The starting design was an antibody Fv directed at a bacterial PIN domain-containing protein, and it sat across several of the target's helices and a neighbouring loop. All structures and binding effects described here were computed, and none was measured. Residues are numbered sequentially along each chain, not by an antibody scheme.

Target: MQRSVYLDSTIPSYLFDERTGIQTYVEVTKKWWEEERQHFDIWLSEATIAELSQGNYPNKDQIITCVSNIQILPPDDQIANIVQVYLENYLMPRGLTGDALHLAYASYYKIDFLLTWNCNHLANANKKQHIRIINTRMNLFTPEIVTPLELFTEIHDDY

Starting design: VH: EVKLQESGGGLVQPGGSMKLSCVASGFISFFSIISWVRQSPEKGLEWVAEIIRIIRKVATHYAESVKGKFIISRDDSKSRLYLQMNSLRAEDTGIYYCVLWTAYFPGPQYWGQGTSVTVSS VL: DIQLTQSPAFMAASPGEKVTITCSVSSSVAQDDTHWYQQKSETSPKPWIYGEFEFFSGVPVRFSGSGSGTSYSLTISSMEAEDAATYYCQQDEDYIITFGGGTKLEIK

Co-folded model of the target and the binder:
């Protein structure tokens, strides 16, 4: 049985990002997308789609097309309750409710990995500890929060 | 297009009540944060209250200075928000803005034009 | 609660001058971000810059934001007459939304 991965918007966004300052992360993301994603059950939510649809930026249509066939976790009122607990316990500021939504979807549906480049709010050691404490108090599963650097399977066929 | 338009301000005596209204249209989201922010020369910009919609759940929060005096509500069928203001004092004088925070952009992105509230004898 | 102190409260600049407006935060914030608003007379505040290097639509490229920890800045690389306005910083740490006191910027 394949393990599950929830993508936040940074993952599909980085697939088409042309900024020179992050090209190493773009290349890692493309490698993961091409070589690793078939090893996992990949999920989005409407929070991911809404973030990708917001604003006007280069390659937006390509990014949205790229993820158009990926399955969507359904919304549920319990997810809204979880997000409210995250906000009330100072896990995330109100201006970043999207990150709270990503975490709540992955926690509620017991997704094995939350894949993100958001090192300030999600993929951060101090935040991971706080997230685990809050989720444990709610009896919620806590996904393993990782960047693409951390989610490659062992490759024996290189040889 | 997102549009926010406040109404209901005016002159009121200390101890009085007033209800502000905000028509909020042009956005489609299963989550939103809509706030009232007021502005006065003495205090500058001051967050007052918010109403949060996450999927189908609604929650409200208030600044300590107005807790117990103000009540925020919404009527989704009319695309309206309301701010019921009770026990008004001179310090509540200011321009009241309805603002929309999107969950995916830090800070309020959309502001109405404001409605003026004066609490004076 | 977070307190935001803007400096200077008032300044004037000649066309072409570099302008720097500072926002000091009473304690380090987890987001390492600050939001900036421009307000001209008789209008509502406009979102101007958020703490990343991205601009809102319509903001001239001469505006930029920077900073971390307890000190944040809004910079205008070359002042223009249309930049005369009041600028506010804003933080939403501890689930309290706090604005700075404002910096009134005039053209000389």
């Amino acid at each position: 049985m394949q393990r599950s991965v929830y993508l936040d918007s940074t993952i599909p966004s980085y697939l088409f990002d042309e900024r020179t300052g992050i090209q190493t992360y773009v290349e890692v993301t493309k490698k993961w997308w091409e070589e690793e994603r078939q090893h996992f059950d990949i999920w989005l939510s409407e929070a991911t789609i809404a973030e990708l649809s917001q604003g006007n930026y280069p390659n937006k249509d390509q990014i949205i097309t790229c993820v158009s066939n990926i399955q969507i976790l359904p919304p549920d009122d319990q997810i809204a309750n979880i997000v409210q607990v995250y906000l009330e316990n100072y896990l995330m500021p109100r201006g970043l409710t999207g990150d709270a939504l990503h975490l709540a979807y992955a926690s509620y549906y017991k997704i094995d990995f939350l894949l993100t480049w958001n090192c300030n709010h999600l993929a951060n050691a101090n935040k991971k500890q706080h997230i685990r404490i809050i989720n444990t108090r709610m009896n919620l599963f806590t996904p393993e929060i990782v960047t693409p650097l951390e989610l490659f399977t062992e490759i024996h066929d290189d040889y | 297009e997102v549009k926010l338009q406040e109404s209901g301000g005016g002159l009121v005596q200390p101890g009085g009540s007033m209800k502000l209204s905000c028509v909020a249209s042009g956005f489609i989201s299963f989550f939103s944060i809509i706030s009232w922010v007021r502005q006065s020369p003495e205090k500058g910009l001051e967050w007052v209250a918010e109403i949060i919609r996450i999927i189908r759940k609604v929650a409200t929060h208030y600044a300590e200075s107005v807790k117990g005096k103000f009540i925020i509500s919404r009527d989704d069928s009319k695309s309206r928000l309301y701010l019921q203001m009770n026990s008004l004092r001179a310090e509540d004088t200011g321009i009241y803005y309805c603002v929309l925070w999107t969950a995916y952009f830090p800070g309020p992105q959309y502001w109405g034009q404001g409605t003026s509230v004066t609490v004076s004898s | 609660d977070i307190q935001l102190t803007q400096s200077p409260a008032f300044m004037a600049a000649s066309p072409g001058e570099k302008v720097t407006i500072t926002c000091s935060v009473s304690s380090s914030v987890a987001q390492d971000d600050t939001h900036w608003y421009q307000q001209k007379s008789e209008t509502s505040p406009k979102p101007w810059i958020y703490g990343e290097f991205e601009f809102f639509s319509g903001v001239p490229v001469r505006f930029s934001g920077s900073g971390s920890g307890t000190s944040y800045s809004l910079t205008i690389s070359s002042m223009e007459a249309e930049d005369a306005a009041t600028y506010y910083c804003q933080q939403d740490e501890d689930y309290i939304i706090t604005f700075g006191g404002g910096t009134k910027l005039e053209i000389k």

In CDR-H2, heavy I54 and I55 covered target I79, A80 and V83, with heavy R56 forming a salt bridge to target D77. Heavy F30 and F31 lay against target E46 and L101, while heavy A103 and Y104 reached target T97, G98 and the helix around A50. Both chains met at target R94, which paired with heavy E50 and was flanked by heavy I33 and light Y95. Each round mutated the incumbent, the best design up to that point, and was compared with it.

Round 1 made heavy F105Q and P106L, and computed binding stayed about level. Both original CDR-H3 residues had only grazed target G95. The glutamine brushed several residues, including target L96 and D99, and the leucine found no lasting partner. Two marginal positions had apparently stayed marginal, and the starting design remained the incumbent.

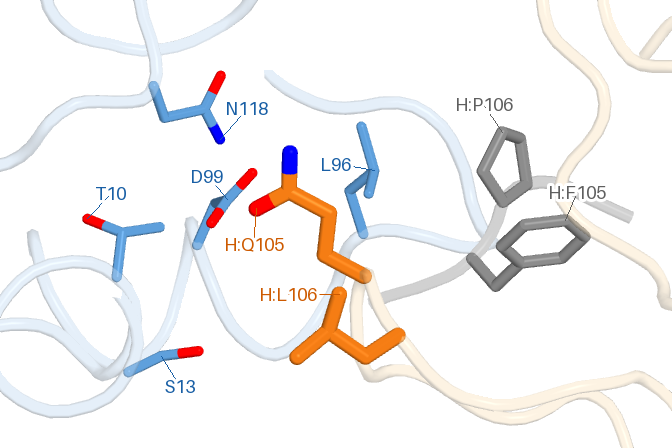
Heavy F105Q and P106L near target L96, D99 and N118, with old side chains in gray, new ones in orange and target residues in blue. The close-ups each come from a single predicted structure, whose polar contacts are dashed; some don't hold up in repeat predictions, and the text doesn't count them.

Light D92T, Y95F and I96L, tried in round 2, were predicted to be tolerated but did not displace the incumbent. Without its hydroxyl, light F95 lost the hydrogen bond to the backbone of target L87, along with its packing there, yet held on to target R94. The other two positions had little contact before or after. New contacts, such as a hydrogen bond from light D32 to target H121, may have offset the loss.

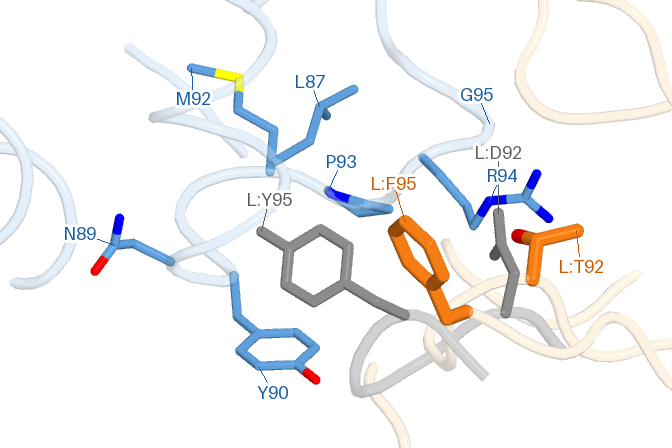
Light Y95F and D92T beside target L87, P93 and R94.

Round 3 paired heavy R56L with light Q31I, and the variant was less likely to bind, by the model. Heavy R56 had formed the salt bridge to target D77, and light Q31 had rested on target P93. The variant could not be placed reliably. Leucine cannot balance an aspartate's charge, which is a plausible cause, although the two mutations were not separated.

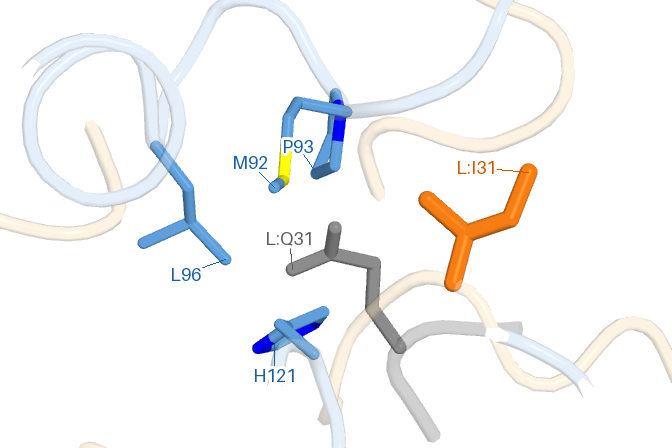
Light Q31I near target M92, P93 and H121.

With heavy F30I and light Y95W in round 4, computed binding went up. The phenylalanine had met only target E46, whereas the smaller, branched isoleucine also reached target A47 and L101. Light W95 gave up the tyrosine's hydrogen bonds but kept a broad ring against target L87 and R94, and light D92 gained a salt bridge to that arginine. Closer nonpolar packing may explain the gain. Both mutations entered the incumbent.

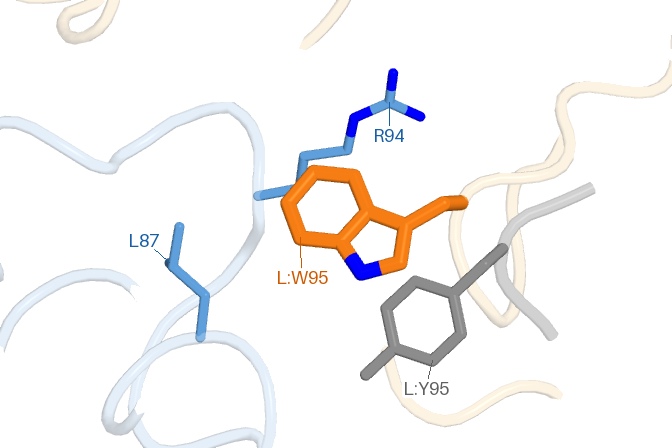
Light Y95W against target L87 and R94.

The predicted effect of heavy I55E and P106H in round 5 was strongly negative. Heavy I55 had lain on target I79 and A80, and heavy P106 by now touched target L96. No dependable pose emerged. A carboxylate would be poorly suited to that nonpolar patch, especially near target E46 and D76, though the histidine may have contributed.

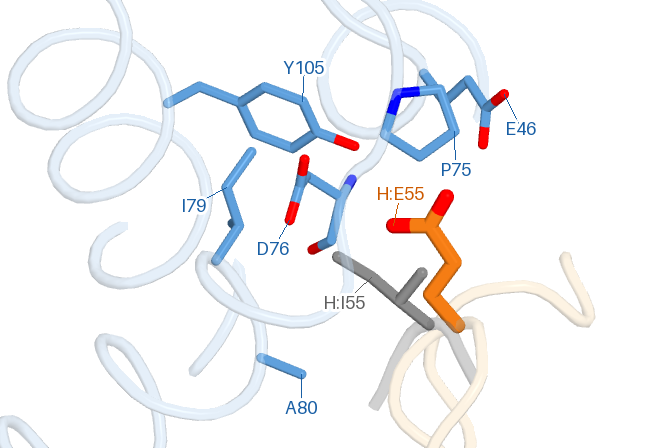
Heavy I55E, overlaid on the earlier pose, near target E46, D76, I79 and A80.

Round 6 combined heavy A103V with light Q31S and W95Y, and was inferior by the score. Heavy A103 had made backbone hydrogen bonds to target T97 and G98, which the valine only skimmed, perhaps because its branching held the loop away. The short light S31 lost target P93, while light Y95 packed on the same residues as the tryptophan had.

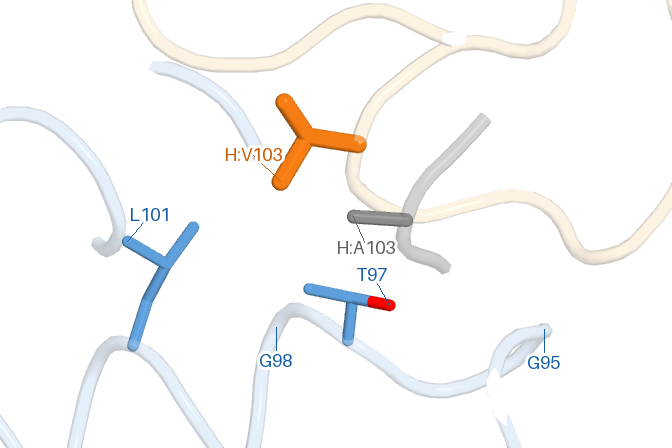
Heavy A103V beside target T97, G98 and L101.

Heavy I54L and F105S were predicted to be very damaging in round 7. Heavy I54 had fitted against target A80 and V83, whereas heavy F105 was barely engaged. The model settled on no pose. Since position 105 had already accepted glutamine, suspicion fell more on the leucine, which has isoleucine's volume but branches differently.

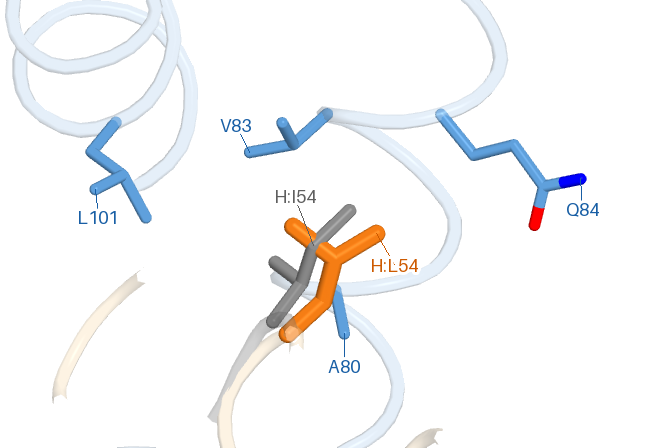
Heavy I54L, overlaid on the earlier pose, near target A80, V83 and Q84.

In round 8, heavy I28F, I54W and P106K sent computed binding sharply down. Heavy I28 had only brushed target A50 and Q54, and the variant's placement was too uncertain to read. Tryptophan may have been too large for the site at target A80 and V83, but replacing proline with lysine could also have disturbed CDR-H3.

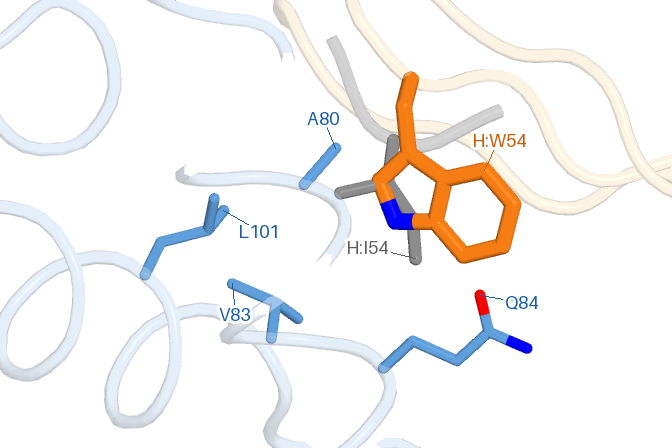
Heavy I54W, overlaid on the earlier pose, near target A80, V83 and L101.

Round 9 introduced heavy F27Y, I54V and F105I, giving a variant far less likely to bind, by the model. Again no trustworthy pose was found. Heavy F27 had only skirted target Q54, so heavy I54 was the one firm contact altered. Smaller, larger and reshaped side chains there had all accompanied steep losses, suggesting a close fit for isoleucine, although none was tested alone.

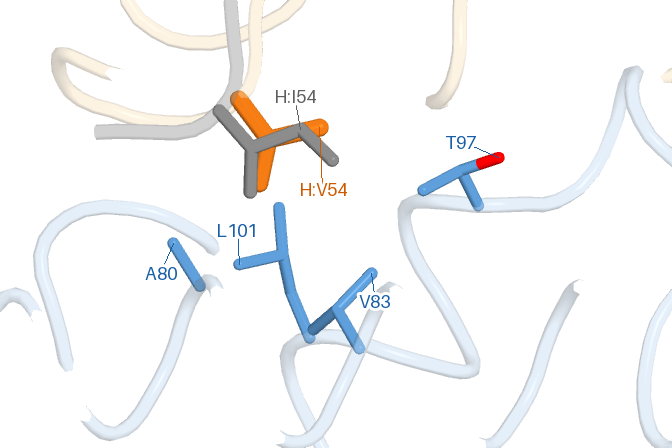
Heavy I54V near target A80, V83 and L101.

Heavy F27M, F31K and F105Y made round 10 far inferior by the score, with no convincing pose. Of the three original residues, only heavy F31 had been packed against the target, at T97. Lysine would replace that ring with a positive charge near target L101 and R94, a likely mismatch, though the other mutations could not be cleared.

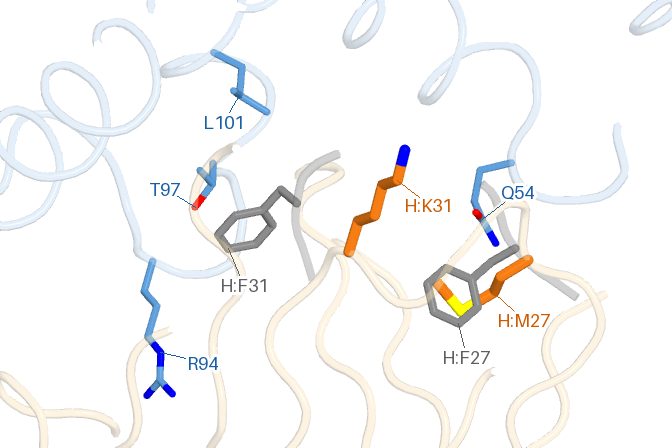
Heavy F31K and F27M, overlaid on the earlier pose, with target Q54, R94, T97 and L101.

Round 11 brought heavy I33Y and light D32E, which were predicted to be advantageous. Heavy I33 had touched only target R94. The tyrosine kept that contact and extended to target T97, adding packing and a hydrogen bond. Light E32, one methylene longer than the unengaged aspartate, reached target P93. Extra reach seemed to help, even though heavy A103 lost its hydrogen bond to target G98. The pair was carried forward.

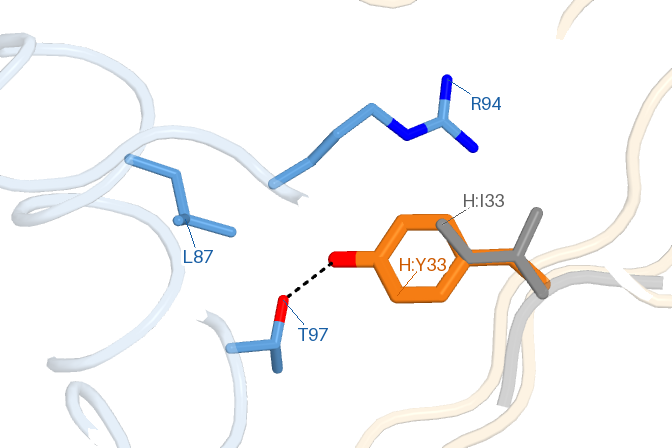
Heavy I33Y among target L87, R94 and T97.

For light E93Y and I97V in round 12, the predicted effect was negative. The tyrosine packed on target Y90, which the glutamate had hardly met, and position 97 only grazed target R94 with either side chain. These local contacts did not explain the decline. Elsewhere, heavy I28 left target S53 and heavy I55 left target L101.

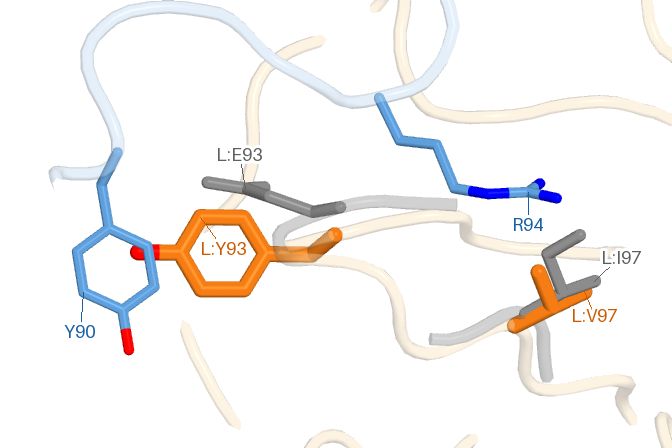
Light E93Y and I97V with target Y90 and R94.

Computed binding fell steeply in round 13, with heavy S29P and light F53R and D92N. Light D92 had been salt-bridged to target R94, while the other two positions had little or no contact. The variant had no reliable pose. Losing the charge might have mattered, but threonine had been tolerated there before that bridge formed, and the proline could equally have distorted CDR-H1.

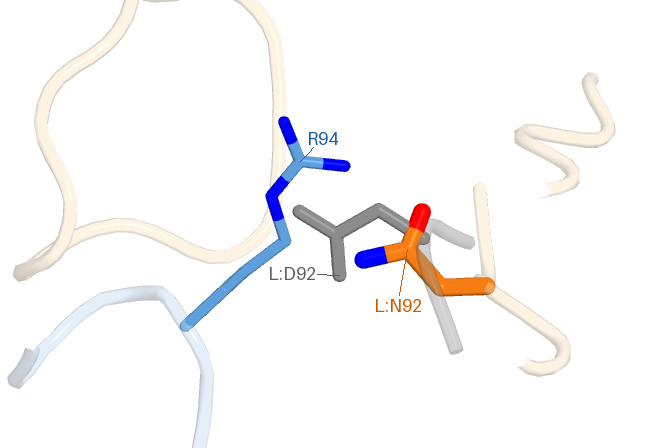
Light D92N, overlaid on the earlier pose, beside target R94.

Round 14 joined heavy I55L and K57V with light E93Y and was superior by the score. Heavy L55 kept target I79 and L101 and added target E46 and A80. Heavy V57 surrendered the lysine's hydrogen bond to target N81 but packed on target D77 as well as A80. Light Y93 again met target Y90. Because that tyrosine had also appeared in an inferior variant, fuller CDR-H2 packing was a plausible source of the gain. All three mutations passed into the incumbent.

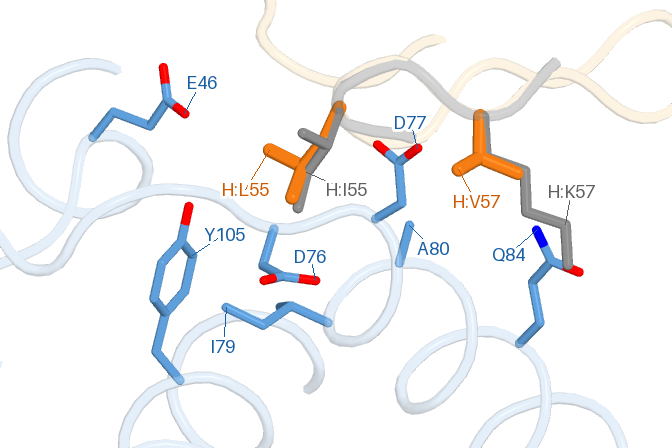
Heavy I55L and K57V along target E46, D77, I79 and A80.

Heavy Y104F and F105D, with light D33F, left computed binding essentially unchanged in round 15, and the incumbent stood. The pose shifted. Heavy F104 kept target E51, left Q54 and gained A47, A50, G98 and L101, while heavy D105 remained peripheral. Light F33 spread over target Y90, M92 and P93, where the aspartate had barely reached. However, heavy F31 took over target E46, A47 and A50 from heavy I30, so part of the new packing was an exchange.

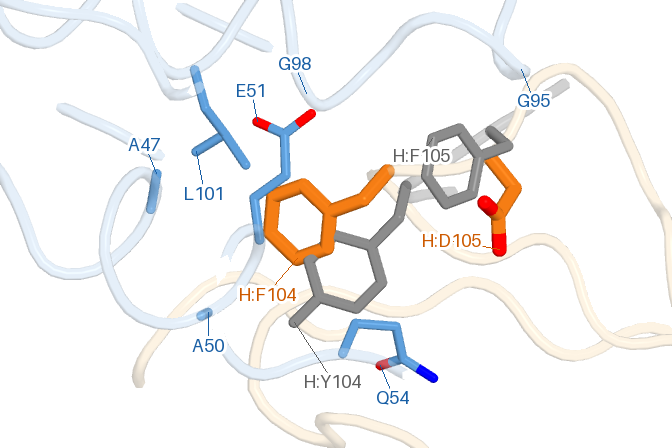
Heavy Y104F and F105D near target A47, A50, E51 and G98.

In round 16, heavy Y33W and V57T were predicted to be severely damaging. The tryptophan stayed on target R94 but lost both the packing and the hydrogen bond at target T97. Threonine, similar to valine in shape but polar, left target D77 and barely reached A80. Heavy I30 and F31 also came away from target L101, suggesting that the loosening spread beyond the mutated sites.

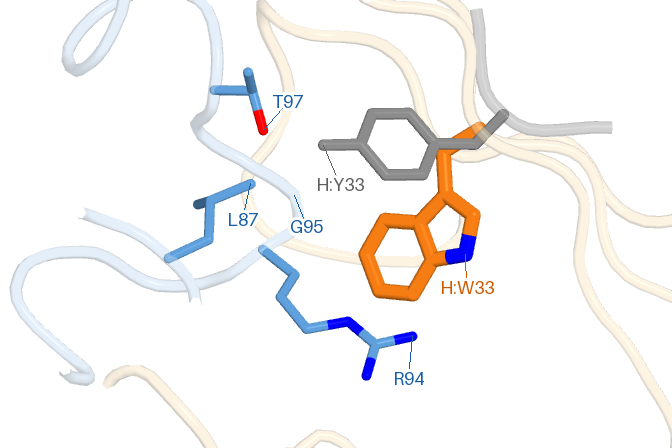
Heavy Y33W beside target L87, R94 and T97.

The best design overall was that of round 14, carrying heavy F30I, I33Y, I55L and K57V and light D32E, E93Y and Y95W. It was far superior to the start by the score, although its predicted interface was only moderately confident.

Final design: VH: EVKLQESGGGLVQPGGSMKLSCVASGFISIFSYISWVRQSPEKGLEWVAEIIRILRVVATHYAESVKGKFIISRDDSKSRLYLQMNSLRAEDTGIYYCVLWTAYFPGPQYWGQGTSVTVSS VL: DIQLTQSPAFMAASPGEKVTITCSVSSSVAQEDTHWYQQKSETSPKPWIYGEFEFFSGVPVRFSGSGSGTSYSLTISSMEAEDAATYYCQQDYDWIITFGGGTKLEIK

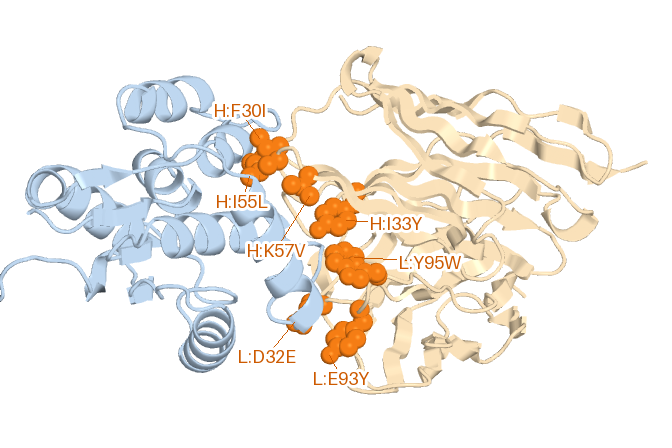
The final complex, with the target in pale blue, the binder in pale orange and side chains that differ from the start as orange spheres.

The predictions favored nonpolar cover for target A47, I79, A80, V83 and L101, supplied by isoleucine at heavy 30 and 54, phenylalanine at heavy 31, leucine at heavy 55 and valine at heavy 57. They favored tyrosine at heavy 33, spanning target R94 and T97, and retained opposite charges where heavy E50 met target R94 and heavy R56 met target D77. An aromatic ring at light 95 suited target L87, with no evident need for its hydroxyl.

The changes to avoid, by the model, were charge at heavy 31 or 55, any of the tested replacements for heavy I54, loss of heavy R56, a polar residue at heavy 57 and more bulk at heavy 33 or 103. Every round changed several residues, so each of these preferences remained an inference from combinations.